This site poses a mixed chemical problem. Its helices set greasy side chains beside acidic ones, while a tryptophan-rich tail offers broad rings and exposed backbone. A binder must cover the nonpolar surfaces without leaving polar groups buried and unpaired.

The target is a DUF3572 domain-containing protein from Pseudorhodobacter sp.: MAGEKTDKARKSAETLGAQAFSWVADDADRLNAFMAMTGASPADVVKNINSAAFLGTVLDYVLTEDALVMAFCDSCNLPYAAVLQARGALPGGETWNWT

The starting binder is an antibody Fv: VH: QVQLQQSGAELARPGASVKLSCKASGYKSTFNIAQWLKQRPGQGLEWIGAILIFDGETKFTQKFKDKATLTADKSSTTAYMQLSSLASEDSAVYYCARIHITDPDTFYWGQGTTLTVSS VL: QAVVTQESALTTSPGETVTLTCRSSTGAVTTSNLANWVQEKPDHLFTGLIGGTSNRQPGVPARFSGSLIGDKAALIITGAQTEDEAIYFCALDYNNQFVFGGGTKLTVL

A model of the two together, with the target as the first chain:
Amino acid sequence: MAGEKTDKARKSAETLGAQAFSWVADDADRLNAFMAMTGASPADVVKNINSAAFLGTVLDYVLTEDALVMAFCDSCNLPYAAVLQARGALPGGETWNWT
Amino acid sequence: QVQLQQSGAELARPGASVKLSCKASGYKSTFNIAQWLKQRPGQGLEWIGAILIFDGETKFTQKFKDKATLTADKSSTTAYMQLSSLASEDSAVYYCARIHITDPDTFYWGQGTTLTVSS
Amino acid sequence: QAVVTQESALTTSPGETVTLTCRSSTGAVTTSNLANWVQEKPDHLFTGLIGGTSNRQPGVPARFSGSLIGDKAALIITGAQTEDEAIYFCALDYNNQFVFGGGTKLTVL
């Protein structure tokens, strides 16, 4: 029961993370800011794009500004809380879990 | 750079209420948590509770859940703590400390607000 | 109810290594307790040092480190300096609520 809920939450968060990365990458300014924040090179991005930990770092970037959260979520018809929830289900997001 | 400004010293009578504030500057995000702490003279720190500015969700130490009310003004990134039914044991310095949820190991501390409850 | 215990006072000398400890009444301290270390200097000046057991905050001198040692959390000051004279609090997380220790007064002579 708990394992199945965790697997669903994790898979849902990975899907949202991938959507967020597509949105970040669709704009050069967002992509450059993301890479500057994380220190990721273009090669790192290609190598790690399906990694749950990488997708967590994408959501960290989105969460740095309310404007980014709103623009991303509006583009996908998602509630703004969805980004915080997805971050909590990915590696590195367990601290101060508010969900 | 994040900086916190807490409201000024308060003098109150027993039984009254007071509302303390903690304004943050330097955040572009409401995904930050304001935490409140109490320090009485010669005592250690007590953690009171926390509020997520984004949605106003709160958590409290059991001791304070009926004493403190936490609220936030999202547009100004200001956190508030109201203390009710004041008594002499509520005289203390109250601190706010802030973290961003994506960097929970970095705390920004306010300067503290002194509350004196006297009859 | 959890009680967090620290040494009440420690004395060290400039250049010495000193270790402050943080014990939980509920058992061994683990990384899930997210040990935090905070420095208090005169006039209620609080500065966060360590979060998440071992993560040094930006701007905190490298001589400060955090770890688990045995069943306790520890703050290690390698090469203590006179300005390190302060009160040091640890806090442990129990179900999203921090409990603070009583603080250790460090004297550097």

All structures and outcomes here are model predictions, not experimental findings. Numbering runs sequentially along each chain and follows no antibody scheme. Residues labelled heavy or light are the binder's, and all others are the target's. Each candidate is built on the current lead, initially the starting design, and compared with it.

## Candidate 1

We begin with heavy Lys59→Arg + heavy Thr102→Leu. The lysine lies against Trp98, and the threonine against Asp60 and Leu63. Checked in silico, the pair looks like a major downgrade. The model cannot place this variant reliably, so its contacts offer no explanation.

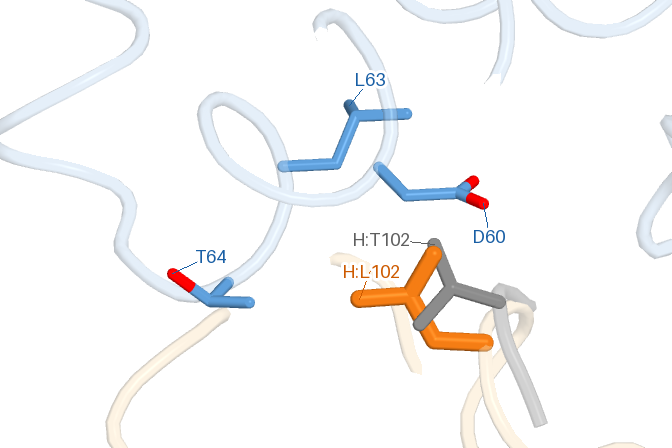
Heavy Thr102→Leu near Asp60, Leu63 and Thr64, with the old side chain gray, the new one orange and the target blue. These views use one predicted model apiece and draw its polar contacts as dashes; the text goes by what most predictions agree on, which may be fewer bonds.

## Candidate 2

In heavy Thr30→Lys + light Leu34→Asn, the threonine hydrogen-bonds to Asp66, while the leucine has no consistent partner. The mutations weaken predicted affinity. No trustworthy pose emerges, but lysine's charge may be a poor substitute for a short, well-placed hydroxyl.

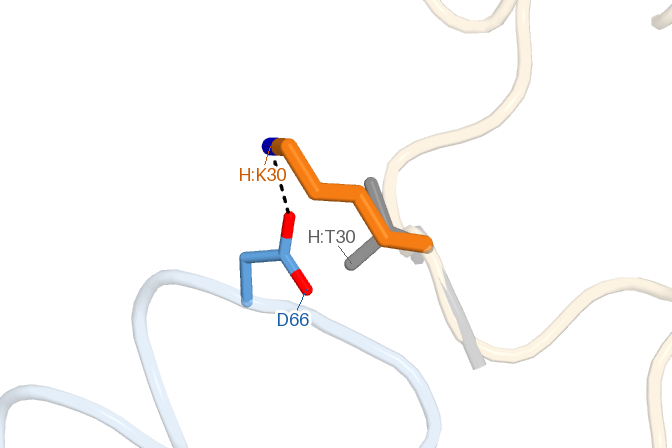
Heavy Thr30→Lys beside Asp66.

## Candidate 3

Next comes heavy Phe31→Tyr + heavy Ile99→His. The phenylalanine covers Leu63, Val69 and Leu84, and the isoleucine makes no lasting contact. In computed affinity, this variant comes out ahead and becomes the current lead.

Tyrosine keeps the hydrophobic contacts. Histidine hydrogen-bonds to the Asn97 backbone and meets Thr99, which also gains a hydrogen bond from light Asp93. Engaging the tail probably helps, though neither mutation is tested alone.

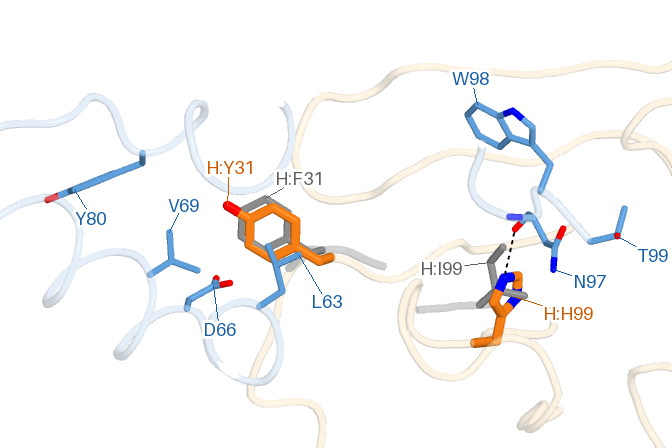
Heavy Phe31→Tyr + heavy Ile99→His with Leu63, Val69, Asn97 and Thr99.

## Candidate 4

Heavy Ser29→Asn + light Phe98→Trp alters a serine bonded to the Leu63 backbone and a ring resting on Thr99. Modelling suggests a severe downgrade. The binding geometry is uncertain, so crowding by the larger side chains is only a guess.

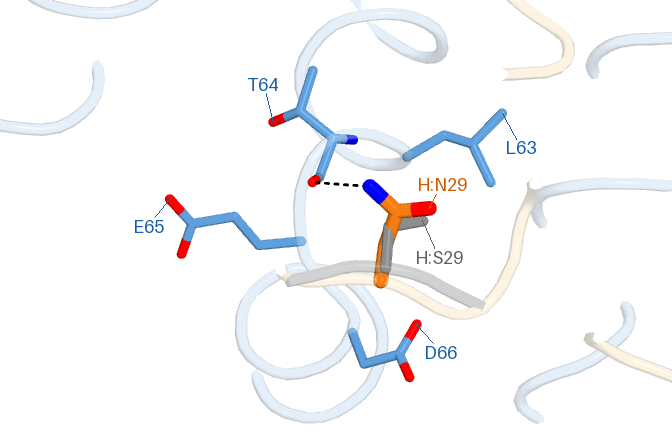
Heavy Ser29→Asn near Leu63, Thr64, Glu65 and Asp66.

## Candidate 5

Consider heavy Lys28→Tyr + heavy Ile101→Trp. The lysine lies along Glu65 and bonds backbone to backbone with Asp66, while the isoleucine touches Trp96. Predicted affinity drops sharply. Without a dependable pose, we can only suspect that the rings are too bulky.

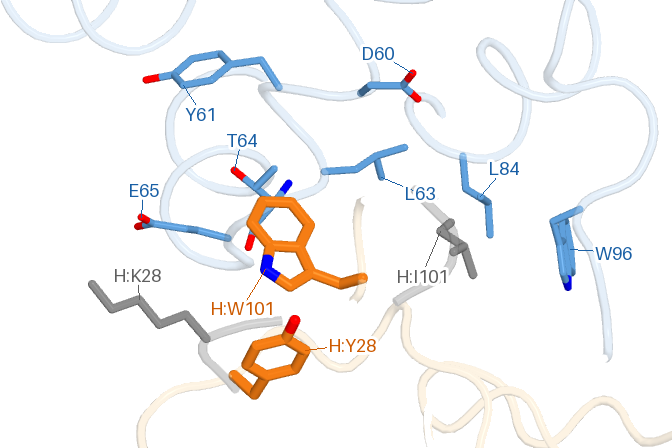
Heavy Lys28→Tyr + heavy Ile101→Trp, overlaid on the earlier pose, with Leu63, Glu65 and Trp96.

## Candidate 6

Heavy Phe107→Lys + light Phe98→Ser replaces two rings that both contact Thr99. The variant's modelled affinity beats the current lead's, and both mutations carry forward.

Lysine hydrogen-bonds to the Thr99 backbone, serine stays in contact, and heavy Gln35 moves its backbone hydrogen bond from Trp98 to Thr99. Because Thr99 ends the sequence shown, a roomier, positively charged pocket plausibly suits its terminal carboxylate.

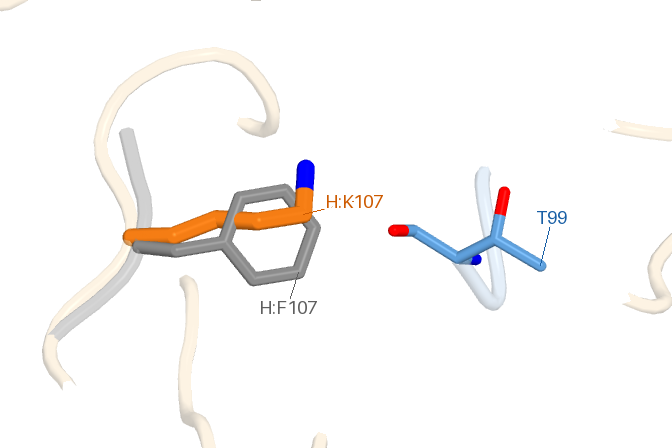
Heavy Phe107→Lys beside Thr99.

## Candidate 7

With heavy Ser29→Asn + heavy Lys59→Trp, the residues replaced are the serine bonded to the Leu63 backbone and the lysine flanking Trp98. In silico, this is a large step down. Again the pose is unresolved. Asparagine here has now appeared in two poor candidates, which makes it a suspect.

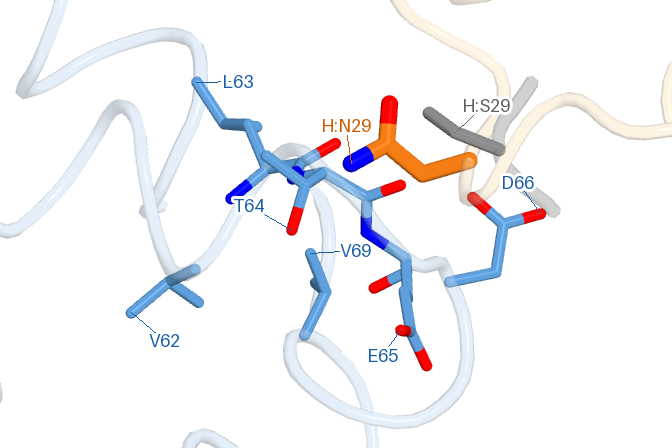
Heavy Ser29→Asn, overlaid on the earlier pose, near Leu63, Glu65 and Asp66.

## Candidate 8

In heavy Thr30→Ala + heavy His100→Ile, the threonine grips Asp66 through both side chain and backbone, and the histidine touches Leu63 and bonds to its backbone. The pair greatly weakens expected affinity.

Alanine keeps only the backbone bond, isoleucine loses steady contact, and heavy Tyr31 leaves Val69. Neither new side chain can hydrogen-bond, which likely loosens the hold on the helices.

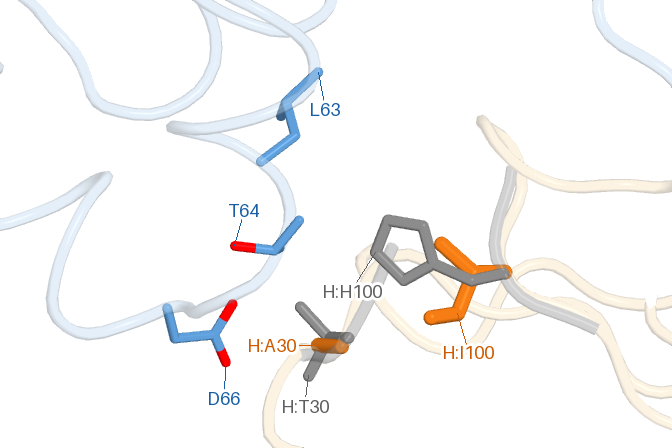
Heavy Thr30→Ala + heavy His100→Ile with Leu63, Thr64 and Asp66.

## Candidate 9

Heavy Ser29→Leu + light Asn96→Asp changes the serine at the Leu63 backbone and an asparagine against Trp98. The variant's predicted affinity falls behind.

Aspartate still meets Trp98. Leucine bonds to Asp66 through its backbone and reaches Val69, Met70 and Tyr80, but heavy Lys28 leaves Glu65 and heavy Thr30 loses its backbone bond to Asp66. The new contacts apparently do not repay the rearrangement.

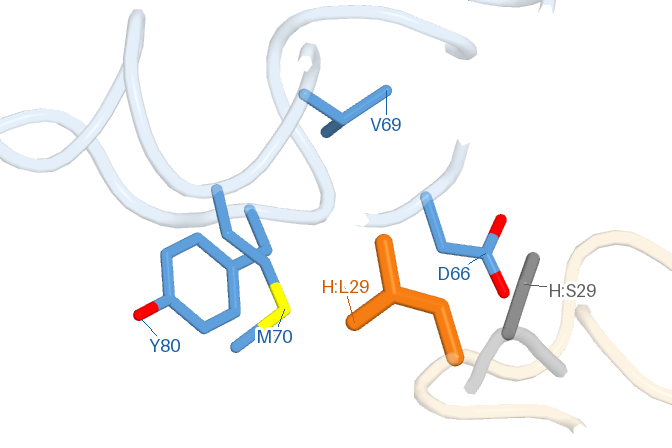
Heavy Ser29→Leu, with the old binder overlaid on the new pose, near Asp66, Val69, Met70 and Tyr80.

## Candidate 10

Now take heavy Glu57→Met + heavy Lys107→Trp. The glutamate borders Trp98, and the lysine bonds to the Thr99 backbone. Computationally, this looks like a downgrade.

Methionine preserves the Trp98 contact, but tryptophan finds no steady partner, and heavy Gln35 and heavy Trp47 both lose Thr99. A large neutral ring probably disrupts the pocket around the chain end.

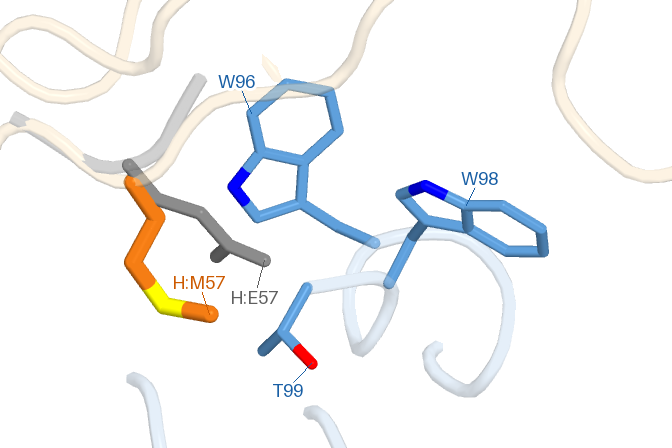
Heavy Glu57→Met near Trp96, Trp98 and Thr99.

## Candidate 11

Heavy Ser29→Val + heavy Pro104→Val replaces the serine bonded to Leu63 and a proline next to Asn97. The mutations cut predicted affinity substantially.

Heavy Val104 retains Asn97. Heavy Val29 engages Asp66 and Met70, while heavy Lys28 and heavy Thr30 lose their backbone bonds to Asp66. As with leucine, removing the small hydroxyl side chain seems to unsettle the loop.

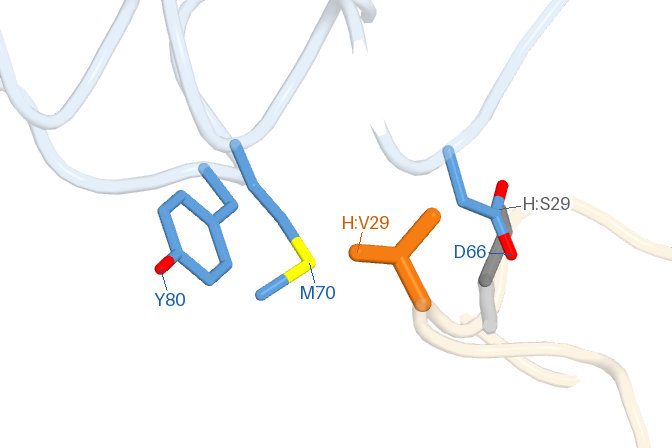
Heavy Ser29→Val, with the old binder overlaid on the new pose, near Asp66, Met70 and Tyr80.

## Candidate 12

In heavy Tyr31→Ile + heavy Thr58→Ser, the tyrosine spans Leu63, Val69 and Leu84, and the threonine only grazes Trp98. Modelled affinity comes out far behind.

Serine remains marginal. Isoleucine keeps both leucines but misses Val69, and heavy Trp47 loses Thr99. A short branched side chain may cover this patch less well than a ring.

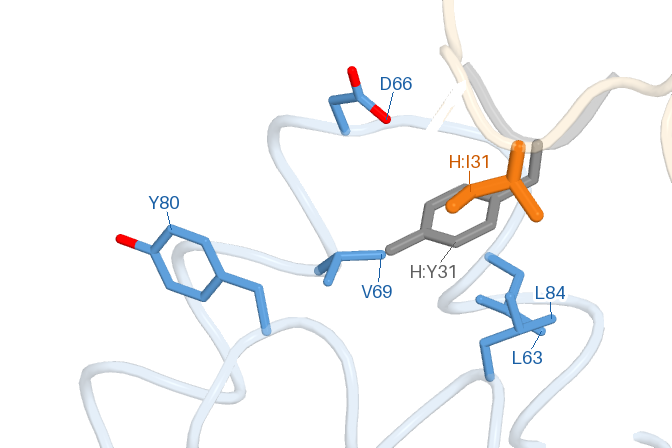
Heavy Tyr31→Ile with Leu63, Val69 and Leu84.

## Candidate 13

Heavy Tyr31→Arg + heavy Lys107→Gln revisits that tyrosine's hydrophobic patch and the lysine's bond to Thr99. The model indicates a steep downgrade.

Arginine forms a salt bridge with Asp66 and bonds to the Tyr80 backbone, but gives up Leu84. Glutamine keeps the Thr99 bond without the charge. Added polar contacts may not compensate for lost hydrophobic cover and a neutralized pocket.

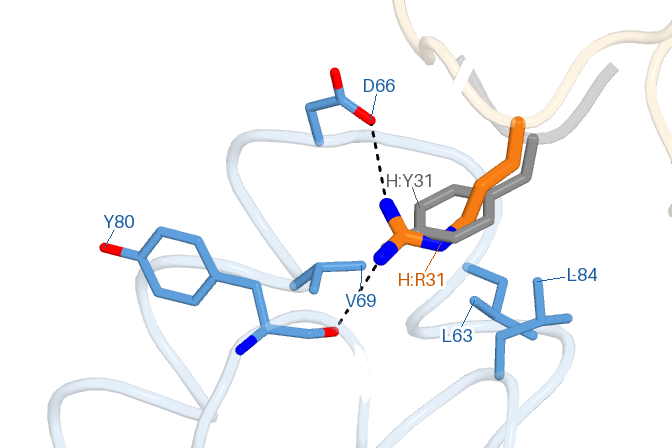
Heavy Tyr31→Arg with Leu63, Asp66, Val69, Tyr80 and Leu84.

## Candidate 14

For heavy Ala50→His + heavy Ile51→Glu, the alanine sits against Trp98 and the isoleucine just brushes it. This combination lowers computed affinity.

Histidine only skims Thr99, glutamate has no regular partner, and heavy Gln35 and heavy Trp47 lose Thr99. Alanine's small size probably leaves room for the tail.

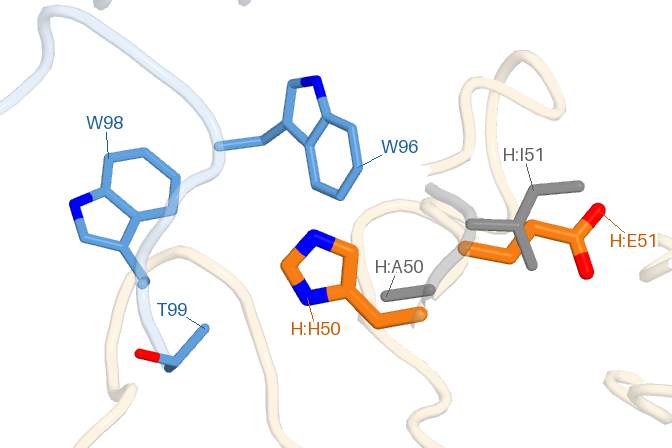
Heavy Ala50→His + heavy Ile51→Glu near Trp96, Trp98 and Thr99.

## Candidate 15

Heavy Lys28→Asn + heavy His99→Lys changes the residue beside Glu65 and Asp66, and the histidine bridging Asn97 and Thr99. Expected affinity trails the current lead's.

Asparagine preserves the contacts. Lysine keeps the Asn97 bond but loses Thr99, and heavy Pro104 and light Asp93 pack less against the tail. Histidine's ring may supply shape that a flexible chain cannot.

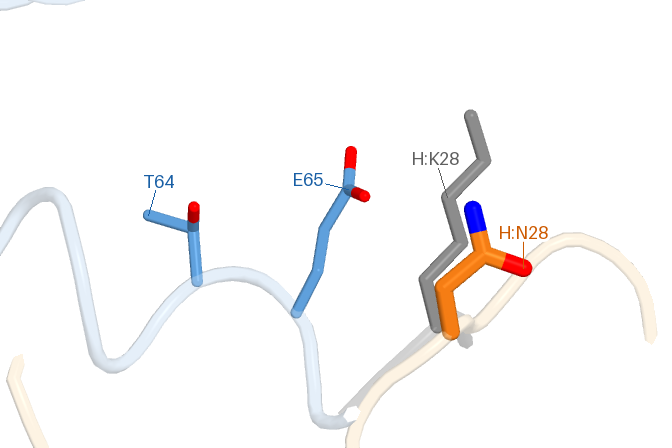
Heavy Lys28→Asn beside Thr64 and Glu65.

## Candidate 16

In heavy Phe54→Val + light Asn36→Val, the phenylalanine rests on Ala81 and Leu84, while the asparagine lightly touches Thr99. Checked in silico, the pair looks like an upgrade and becomes the current lead.

Heavy Val54 scarcely reaches Leu84, and light Val36 has no steady target contact. The contacts do not explain the gain, though the ring appears dispensable.

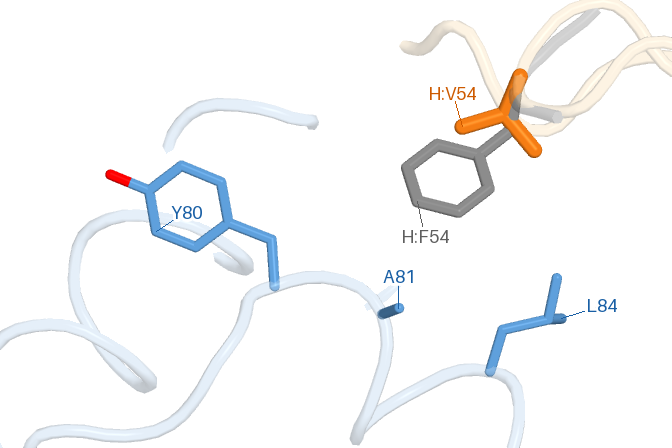
Heavy Phe54→Val near Tyr80, Ala81 and Leu84.

## Candidate 17

Heavy His99→Asn + heavy Lys107→His alters the residues bonded to the Asn97 and Thr99 backbones, respectively. The mutations reduce predicted affinity.

Asparagine hardly reaches Asn97, and light Asp93 no longer nestles against Thr99. The new histidine keeps the Thr99 bond but is probably mostly uncharged. Shorter reach and weaker charge could both contribute.

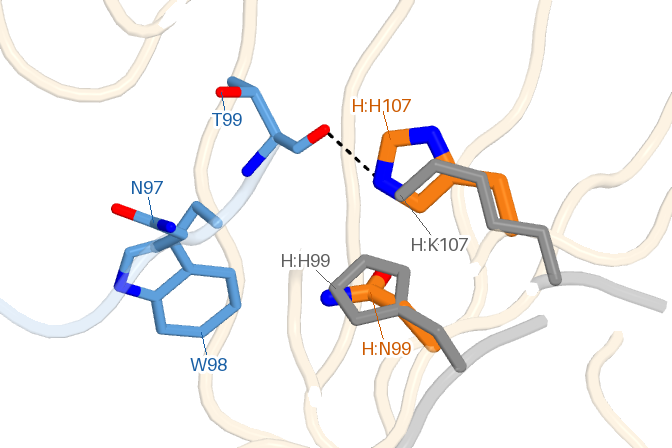
Heavy His99→Asn + heavy Lys107→His with Asn97, Trp98 and Thr99.

## Candidate 18

Heavy Ile101→Phe + heavy Lys107→Asn replaces the isoleucine against Trp96 and the lysine bonded to Thr99. Computed affinity comes out far behind.

Phenylalanine keeps Trp96 and adds Leu63 and Leu84, while asparagine makes only glancing contact with Thr99. The weakened hold on the chain end may outweigh the extra packing, or the ring may fit poorly.

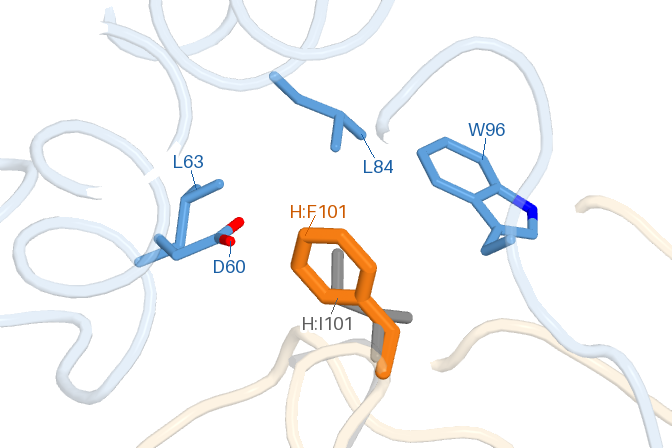
Heavy Ile101→Phe with Asp60, Leu63, Leu84 and Trp96.

## What the predictions favor

The best design is candidate 16, which has a confidently modelled interface and far better predicted binding than the start. It carries heavy Phe31→Tyr + heavy Phe54→Val + heavy Ile99→His + heavy Phe107→Lys + light Asn36→Val + light Phe98→Ser.

Its sequence is: VH: QVQLQQSGAELARPGASVKLSCKASGYKSTYNIAQWLKQRPGQGLEWIGAILIVDGETKFTQKFKDKATLTADKSSTTAYMQLSSLASEDSAVYYCARHHITDPDTKYWGQGTTLTVSS VL: QAVVTQESALTTSPGETVTLTCRSSTGAVTTSNLAVWVQEKPDHLFTGLIGGTSNRQPGVPARFSGSLIGDKAALIITGAQTEDEAIYFCALDYNNQSVFGGGTKLTVL

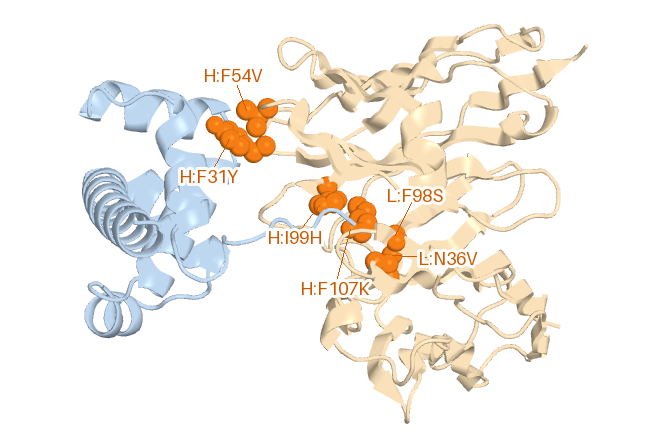
The final complex, with the target pale blue, the binder pale orange and the mutated side chains as orange spheres.

Because mutations came in pairs, individual preferences remain inferences. At the helices, the predictions favor an aromatic ring at heavy 31 over Leu63, Val69 and Leu84. Around it belong hydrogen-bonding side chains: heavy Ser29 and heavy His100 for the Leu63 backbone, and heavy Thr30 for Asp66.

At the tail, they favor heavy Ile101 against Trp96, small heavy Ala50 beside Trp98, and heavy His99 between Asn97 and Thr99. The chain end seems best served by positively charged heavy Lys107, supported by heavy Gln35, light Asp93 and small light Ser98. That preference might change if the target continues beyond Thr99.

The predictions argue against enlarging heavy Ser29, crowding the tail, removing the charge at heavy 107, or trading established hydrogen bonds for extra hydrophobic contact.